# Mutating an antibody Fv against a MoaD/ThiS family protein

The target was a MoaD/ThiS family protein from Thermosipho africanus. Its site combined a short helix, neighbouring loops and largely hydrophobic strand surfaces.

Target sequence: MLVKFVGSIKYLLGKSSIEIDFKGENDLFKQISKKLNKEVLIKIDKENKKTFLIINDTQPIKLSVVILNNGENILRKSKIEDGELAIILPVGGG

Starting Fv: VH: EVQLVESGGGLVKPGGSLKLSCAASGFTHNPPESSWVRQSPEKRLEWVAEVETVLNKTYYPDTLTGRFTISRDNAKNTLYLEMTSLRSEDTAMYYCASWDDSGEYWGQGTLVTVSA VL: DIVMTQSPSSLAVSVGEKVTMSCRSSQSLYDSKIRKNYLAWFQQKPGQSPKMLIYWASTRASGVPDRFTGSGSGTDFTLTISSVQAEDLAVYYCKQWYKGYTFGGGTKLEIK

Backbone model:
Amino acid sequence: MLVKFVGSIKYLLGKSSIEIDFKGENDLFKQISKKLNKEVLIKIDKENKKTFLIINDTQPIKLSVVILNNGENILRKSKIEDGELAIILPVGGG
Amino acid sequence: EVQLVESGGGLVKPGGSLKLSCAASGFTHNPPESSWVRQSPEKRLEWVAEVETVLNKTYYPDTLTGRFTISRDNAKNTLYLEMTSLRSEDTAMYYCASWDDSGEYWGQGTLVTVSA
Amino acid sequence: DIVMTQSPSSLAVSVGEKVTMSCRSSQSLYDSKIRKNYLAWFQQKPGQSPKMLIYWASTRASGVPDRFTGSGSGTDFTLTISSVQAEDLAVYYCKQWYKGYTFGGGTKLEIK
Repeated sequence: MLVKFVGSIKYLLGKSSIEIDFKGENDLFKQISKKLNKEVLIKIDKENKKTFLIINDTQPIKLSVVILNNGENILRKSKIEDGELAIILPVGGG
Repeated sequence: EVQLVESGGGLVKPGGSLKLSCAASGFTHNPPESSWVRQSPEKRLEWVAEVETVLNKTYYPDTLTGRFTISRDNAKNTLYLEMTSLRSEDTAMYYCASWDDSGEYWGQGTLVTVSA
Repeated sequence: DIVMTQSPSSLAVSVGEKVTMSCRSSQSLYDSKIRKNYLAWFQQKPGQSPKMLIYWASTRASGVPDRFTGSGSGTDFTLTISSVQAEDLAVYYCKQWYKGYTFGGGTKLEIK
């Protein structure tokens, strides 16, 4: 699985992309965290249609993101599939 | 090893058009974002355009309204800048840039000269 | 647009001396959600393309020597070279990427 980081998130994580061995969505963010050498988690709020990326270091950072799996928003999918994952921090709220 | 090579610069008269290319090689994966930056004869740096290929969005500074178009051919790993209605103030060295794990990569530049 | 103002426009120093240069932005570059400033420093040696030295105001890019230090927050930022080397001859630019991208006018460092 190719994981892409779009927008300023690439500078926070120090990578524009990583390649992982996809073994299902329950293992996905453990593999991403291992490749980035920092804890990275998601939290999905289905009621409010929001996806959050949590970067856990000494001081946690919680970001509202868009996550696409093979071009489709994961909020509209029943499961994450092998292929591509794009984690997008929309440009500036200003 | 990552390489970015710009081409398509040259001498053009005011009101003319040029299409610049940036050939990328050595990336393990195509970067999701790529940009053009220009440097004037006075050595001032100015961001010109950015394309983001996941959502297929393009971004331009307000000062360059409607004259420049960025695009990317992902299959060829080639970035383009189409410039129209060129003016003397567009005279500059044009660089393409992309970020990778080891840093931000810039090409050598291609010179565009707009002169009567 | 966010205007970036650098000072001084040029300076000349001897090898081993400490150098500081300033960058000011017309708007704050600080994002409290990520606790980062959207400020980078670039080095352009004669005849070369610019090279990123520092991002997030104070994080050194890979391979950048420890003598390069970025500091500041909000609207006022400083690049410091603790002991200038002959190879540090360059023009130094700051850049913001908080809203669009804008560069400062540059600071030219000459070696006596």

Numbering is sequential along each chain. H: and L: mark the binder's heavy and light chains, and unprefixed residues belong to the target. All structures and binding changes here were predicted by computation, not observed in experiments.

Initially, the heavy chain covered the target around Val6, Lys10 and Ile88, while the light chain met helix residues Tyr11 and Leu12 and the Gln59 loop. Each candidate was made from, and compared with, the best design so far, called the parent.

## Candidate 1: glutamine in place of H:Leu55, isoleucine in place of L:Tyr55

The modelled interaction got stronger, and this candidate became the parent. In CDR-H2, glutamine lay against Ile88 as leucine had. The framework isoleucine packed against Tyr11, which tyrosine had only grazed, although H:Trp99 lost its Lys15 contact. Better hydrophobic cover of Tyr11 was a plausible cause, but neither mutation was tested alone.

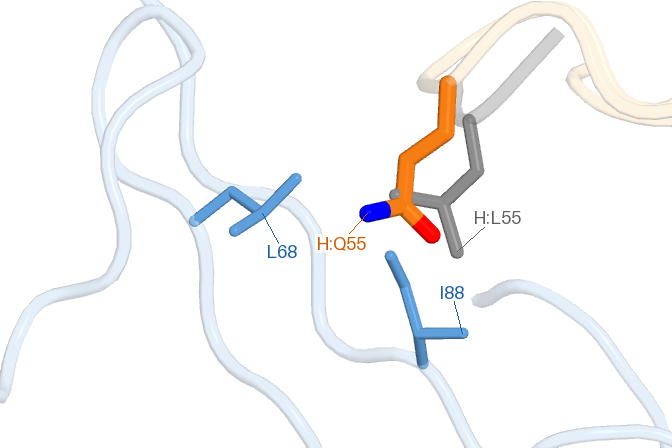
Glutamine in place of H:Leu55 near Leu68 and Ile88, with the old side chain gray, the new one orange and target residues blue. Here and below, any dashes link polar atoms that lie close in one sampled model; the text counts only contacts that most of the models share.

## Candidate 2: serine in place of H:Tyr59, tyrosine in place of H:Asp101

Predicted binding was far weaker, so the parent stayed. H:Tyr59 had rested on Val91 and Gly94, and H:Asp101 had skimmed Gly14 through Ser17. The candidate could not be placed reliably, leaving lost aromatic packing and crowding by the new tyrosine as conjectures.

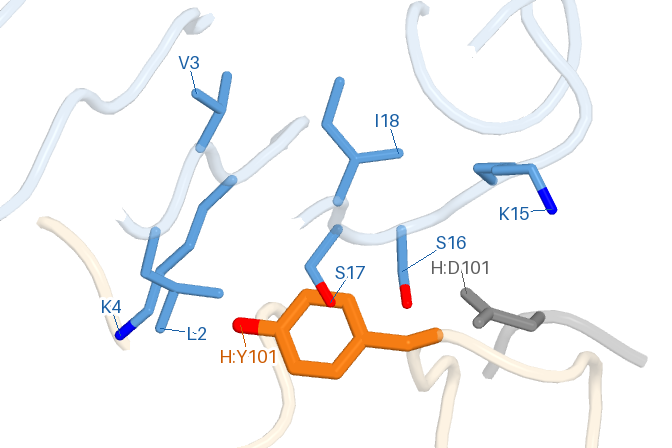
Tyrosine in place of H:Asp101, laid onto the parent's pose near Lys15, Ser16 and Ser17.

## Candidate 3: lysine in place of L:Arg35, tyrosine in place of L:Ile55

This pair was predicted to weaken binding and was dropped. The CDR-L1 arginine had hydrogen-bonded to Gln59 and the backbones of Gln59 and Pro60. Lysine kept the charge and packing but not those bonds, probably because it lacks arginine's broad array of donors. Restoring tyrosine also loosened contact with Tyr11.

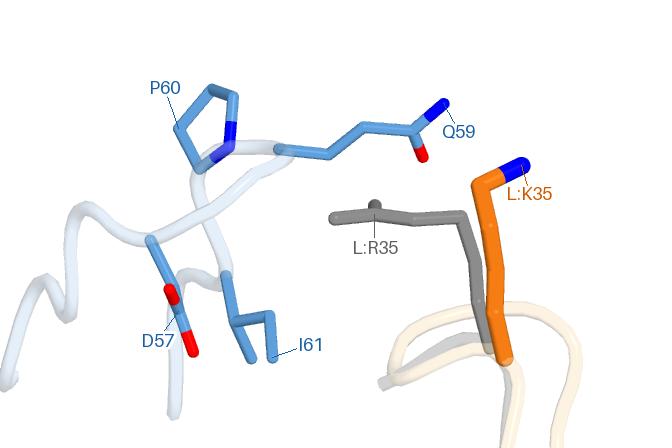
Lysine in place of L:Arg35, beside Gln59 and Pro60.

## Candidate 4: serine in place of H:Asn30, phenylalanine in place of H:Trp99

Together these mutations were predicted to be beneficial, and both were carried forward. Neither residue at H:30 held a lasting target contact. In CDR-H3, phenylalanine retained the packing on Lys10 and Tyr11 and the backbone hydrogen bond to Ser16, while trading Ser16 packing for Gly14 and Lys15. The smaller ring may have fitted better between helix and loop.

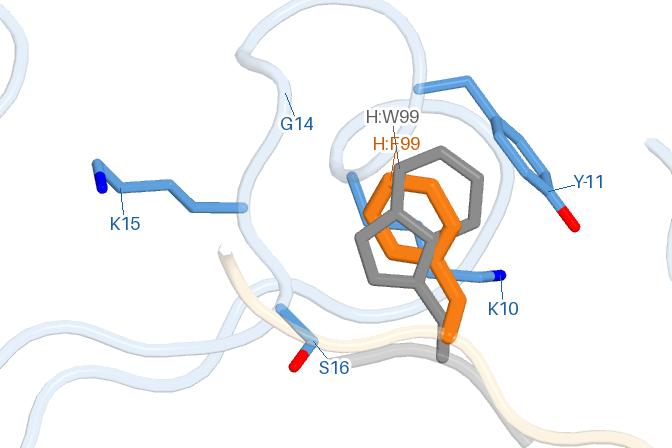
Phenylalanine in place of H:Trp99, among Lys10, Tyr11, Gly14, Lys15 and Ser16.

## Candidate 5: phenylalanine in place of H:Gln55, tyrosine in place of L:Trp97

The modelled interaction got much weaker, and neither mutation was kept. In the parent, H:Gln55 lay against Leu68 and Ile88, while L:Trp97 in CDR-L3 hydrogen-bonded to Ser8 and packed against Tyr11. Phenylalanine might seem suited to those aliphatic neighbours, but no dependable structure emerged to explain the result.

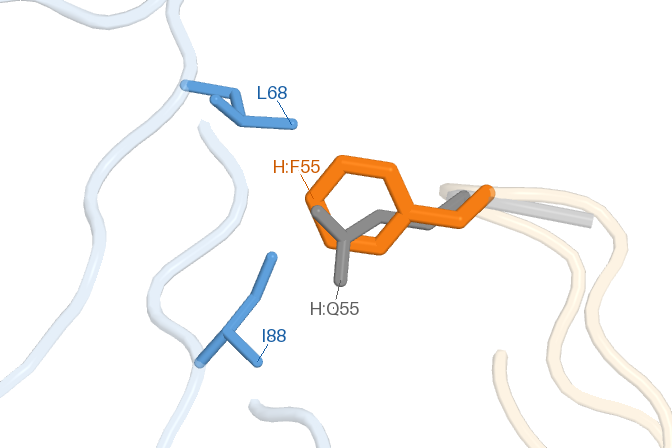
Phenylalanine in place of H:Gln55, near Leu68 and Ile88.

## Candidate 6: isoleucine in place of H:Val54, alanine in place of L:Arg35

These mutations were predicted to be strongly deleterious and were discarded. Valine had contacted Val6 and Ala86, whereas the larger isoleucine kept only Ala86. Alanine, short and nonpolar, lost arginine's hydrogen bonds and scarcely reached Gln59. The bond from L:Trp97 to Ser8 also disappeared.

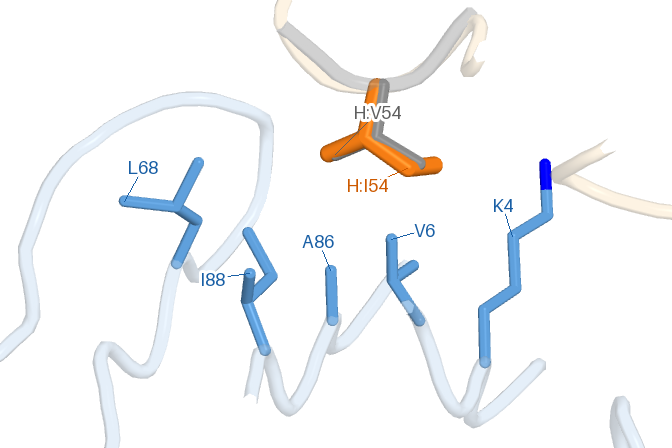
Isoleucine in place of H:Val54, near Val6 and Ala86.

## Candidate 7: asparagine in place of H:Glu33, glutamate in place of H:Asp101

Predicted binding was much weaker, leaving the parent unchanged. H:Glu33 in CDR-H1 had formed a salt bridge with Lys10, hydrogen-bonded to the Gly7 backbone and packed against Val6, while H:Asp101 made only glancing contacts. No trustworthy pose was obtained, but neutral asparagine could not have preserved the salt bridge, a likely cost.

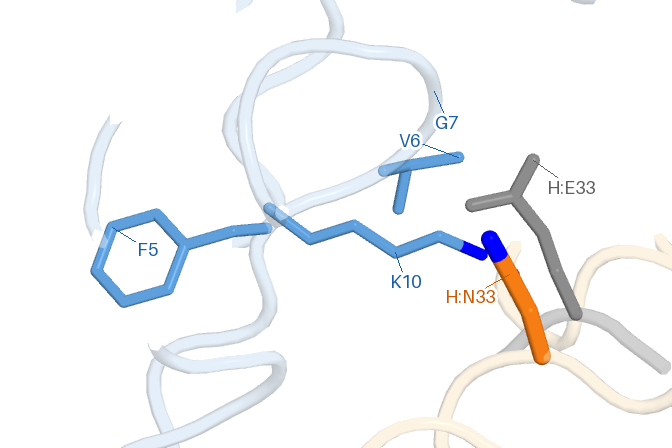
Asparagine in place of H:Glu33, beside Val6, Gly7 and Lys10.

## Candidate 8: glycine in place of H:Asp101, arginine in place of L:Tyr38

The pair was predicted to be neutral and was not adopted. Glycine, like aspartate, only brushed the target. Arginine hydrogen-bonded to Ser8, which tyrosine had hardly reached, and H:Asp100 gained a backbone-to-backbone bond with Ser16. However, H:Phe99 lost its own Ser16 bond and its packing on Gly14 and Lys15, so gains and losses may have cancelled.

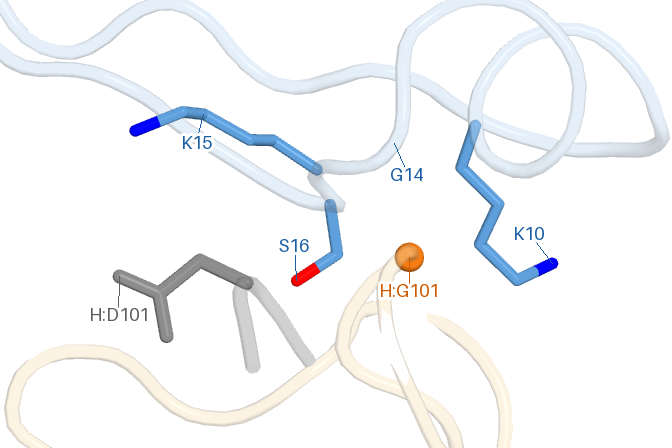
Glycine in place of H:Asp101 near Gly14, Lys15 and Ser16, with the parent laid onto the new pose.

## Candidate 9: leucine in place of L:Ile34, tyrosine in place of L:Ile55

The modelled interaction got weaker, and the parent stood. L:Ile34 had touched Leu12, Ile61 and Leu63, but leucine, equal in size and differently branched, reached only Leu63. Tyrosine again merely grazed Tyr11. Either loss of hydrophobic contact could have mattered.

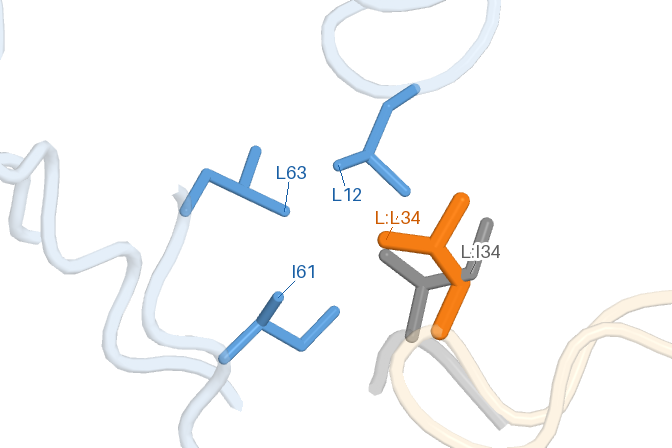
Leucine in place of L:Ile34, near Leu12, Ile61 and Leu63.

## Candidate 10: histidine in place of H:Phe99, proline in place of L:Ile34

This combination was predicted to weaken binding greatly and was set aside. Both original residues had packed against the target's helix and its surroundings. Histidine is more polar than phenylalanine, and proline constrains the backbone, but the pose was too uncertain to confirm either explanation.

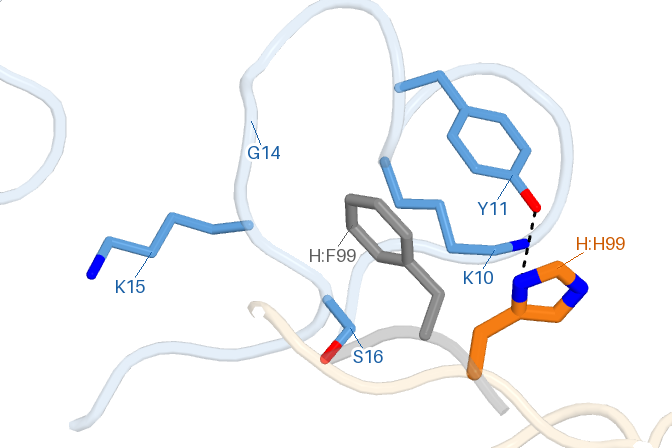
Histidine in place of H:Phe99, near Lys10, Tyr11 and Gly14.

## Candidate 11: glutamine in place of H:Asp100, phenylalanine in place of L:Trp97

These mutations were predicted to strengthen binding, giving a new parent. Glutamine brushed Ser16 and Ser17, where aspartate had brushed Gly14 and Ser16. Phenylalanine stayed against Tyr11 but gave up the Ser8 hydrogen bond, which was apparently dispensable. H:Glu33 gained packing on Lys10, though the contacts offered little else to explain the gain.

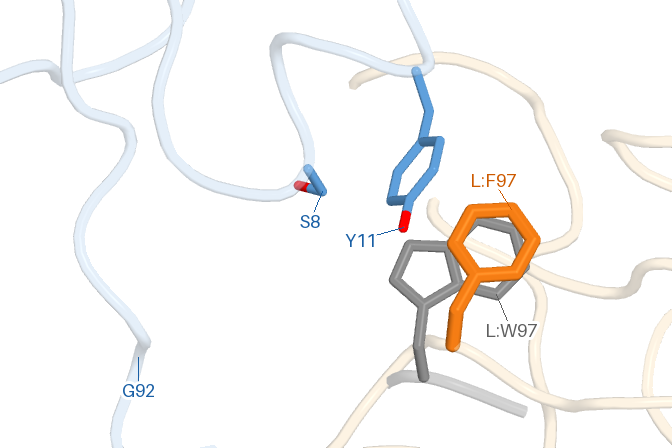
Phenylalanine in place of L:Trp97, near Ser8, Tyr11 and Gly92.

## Candidate 12: asparagine in place of H:His29, histidine in place of L:Lys99

Predicted binding was essentially unchanged, and the parent was retained. Asparagine preserved the contact with Leu2 but lost histidine's hydrogen bond to Glu19, suggesting that this bond contributed little. Neither residue at L:99 engaged the target consistently.

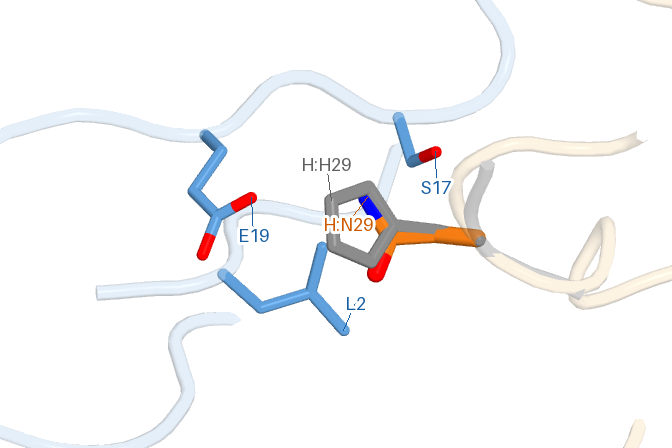
Asparagine in place of H:His29, near Leu2, Ser17 and Glu19.

## Candidate 13: asparagine in place of L:Arg35, tyrosine in place of L:Phe97

The modelled interaction got far weaker, so both were dropped. The shorter asparagine lost arginine's hydrogen bonds to Gln59 and hardly touched it. Tyrosine still packed against Tyr11, while H:Glu33 lost its packing on Lys10. The released Gln59 loop seemed the likeliest cause, though the added hydroxyl could not be excluded.

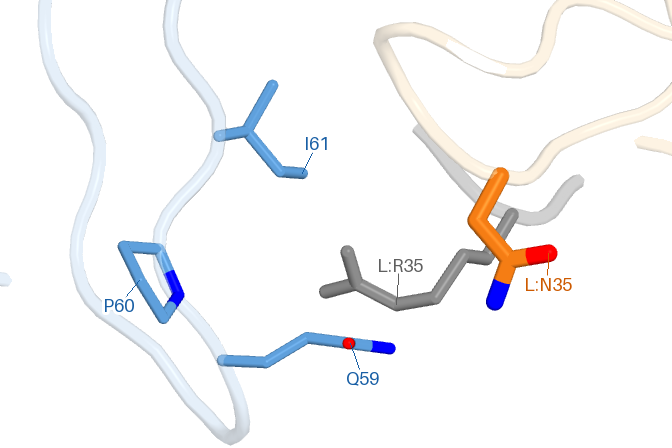
Asparagine in place of L:Arg35, near Gln59, Pro60 and Ile61.

## Candidate 14: leucine in place of H:Glu33, phenylalanine in place of H:Asp101

The pair was predicted to be severely deleterious and was not kept. In this parent, H:Glu33 formed a salt bridge with Lys10, and H:Asp101 with Lys15. The candidate had no reliable placement, but hydrophobic replacements would presumably have left both lysines without their charged partners.

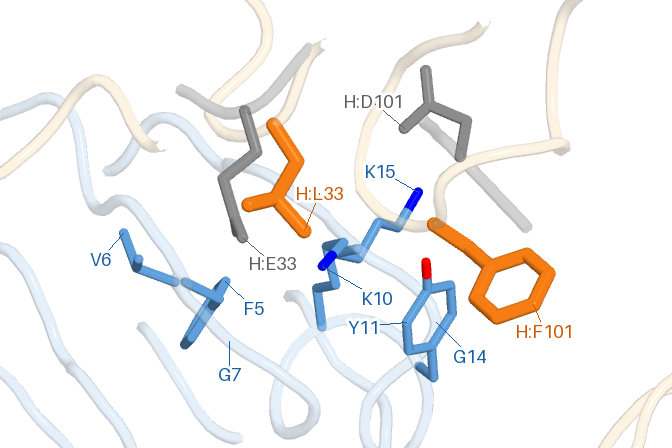
Leucine in place of H:Glu33 and phenylalanine in place of H:Asp101, laid onto the parent's pose near Lys10 and Lys15.

## Candidate 15: tyrosine in place of H:Phe99, valine in place of L:Ile34

These mutations were predicted to be neutral, and the parent remained. Tyrosine reproduced phenylalanine's contacts, suggesting room for a hydroxyl. Valine touched Leu12, whereas isoleucine in this parent touched Ile61. Elsewhere, H:His29 gained packing on Glu19 and H:Glu33 lost packing on Lys10.

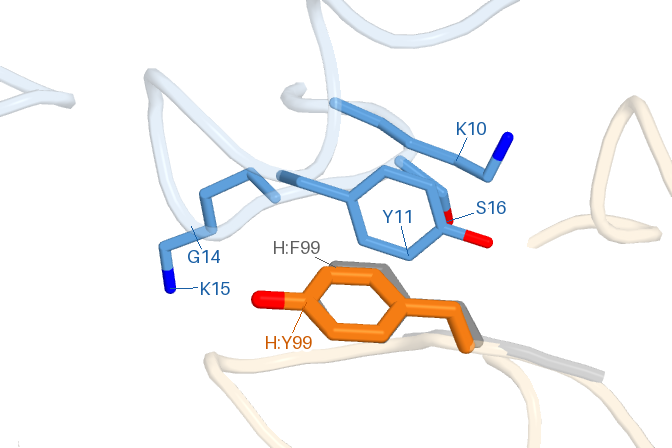
Tyrosine in place of H:Phe99, near Lys10, Tyr11 and Gly14.

## Candidate 16: arginine in place of H:Gln55, tryptophan in place of L:Phe97

Predicted binding was weaker, and the candidate was discarded. Arginine still met Ile88, and tryptophan met Tyr11 without recovering the Ser8 bond. H:Pro32 lost contact with Lys4 and Val6, while H:His29 gained a hydrogen bond to Ser17 and H:Thr53 reached Val6. The larger side chains may have shifted the overall fit.

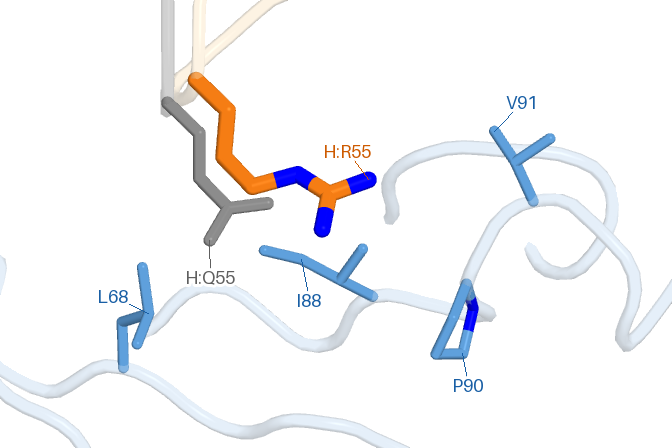
Arginine in place of H:Gln55, near Leu68, Ile88, Pro90 and Val91.

## Candidate 17: glutamine in place of H:Phe99, methionine in place of L:Ile55

This pair was predicted to weaken binding sharply and was rejected. Glutamine contacted Lys10 and Tyr11, even hydrogen-bonding to the latter, but lost Gly14 and the backbone bond to Ser16. Methionine maintained contact with Tyr11. Packing of H:Pro32 on Lys4 and H:Glu33 on Lys10 also vanished, suggesting that the ring had helped seat the heavy chain.

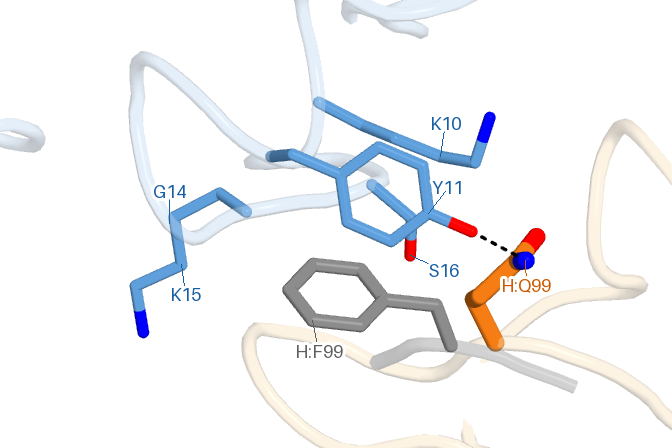
Glutamine in place of H:Phe99, near Lys10, Tyr11 and Ser16.

## The resulting design

Candidate 11 was the best overall, with a confidently modelled interface and far stronger predicted binding than the starting Fv. It carried H:Gln55 and L:Ile55 from candidate 1, H:Ser30 and H:Phe99 from candidate 4, and its own H:Gln100 and L:Phe97.

Final Fv: VH: EVQLVESGGGLVKPGGSLKLSCAASGFTHSPPESSWVRQSPEKRLEWVAEVETVQNKTYYPDTLTGRFTISRDNAKNTLYLEMTSLRSEDTAMYYCASFQDSGEYWGQGTLVTVSA VL: DIVMTQSPSSLAVSVGEKVTMSCRSSQSLYDSKIRKNYLAWFQQKPGQSPKMLIIWASTRASGVPDRFTGSGSGTDFTLTISSVQAEDLAVYYCKQFYKGYTFGGGTKLEIK

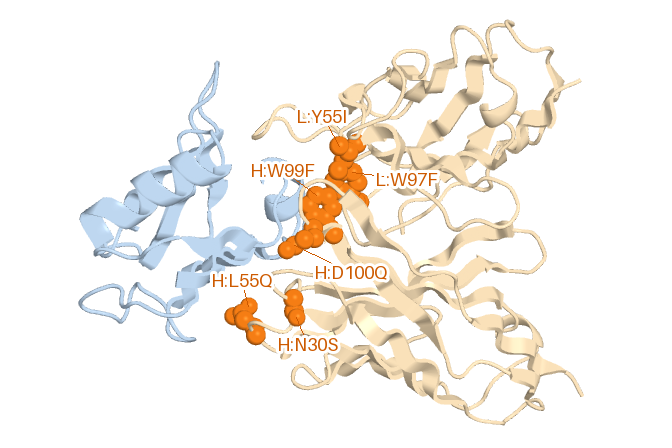
The whole final complex, with the target pale blue, the binder pale orange and side chains that differ from the start as orange spheres.

## What this target wants from a binder

Because mutations came in pairs, preferences at single positions remained inferences. Around Tyr11, the predictions favored compact hydrophobic packing: isoleucine at L:55, phenylalanine at L:97, and phenylalanine or tyrosine at H:99, alongside the unmutated L:Trp56. They also favored valine at H:54 against Val6 and Ala86, and a beta-branched residue at L:34.

Among polar contacts, the predictions favored glutamate at H:33 for Lys10 and the Gly7 backbone, and arginine at L:35 for the Gln59 loop. Every candidate that replaced either had weaker predicted binding, whereas the hydrogen bonds to Ser8 and Glu19 appeared expendable.

The choices to avoid, by these predictions, were removing those charged anchors, placing histidine or glutamine at H:99, or placing tyrosine at L:55 or L:97. Aromatic residues at H:101 and bulky ones at H:55 also looked unfavorable, though their partner mutations may have been responsible.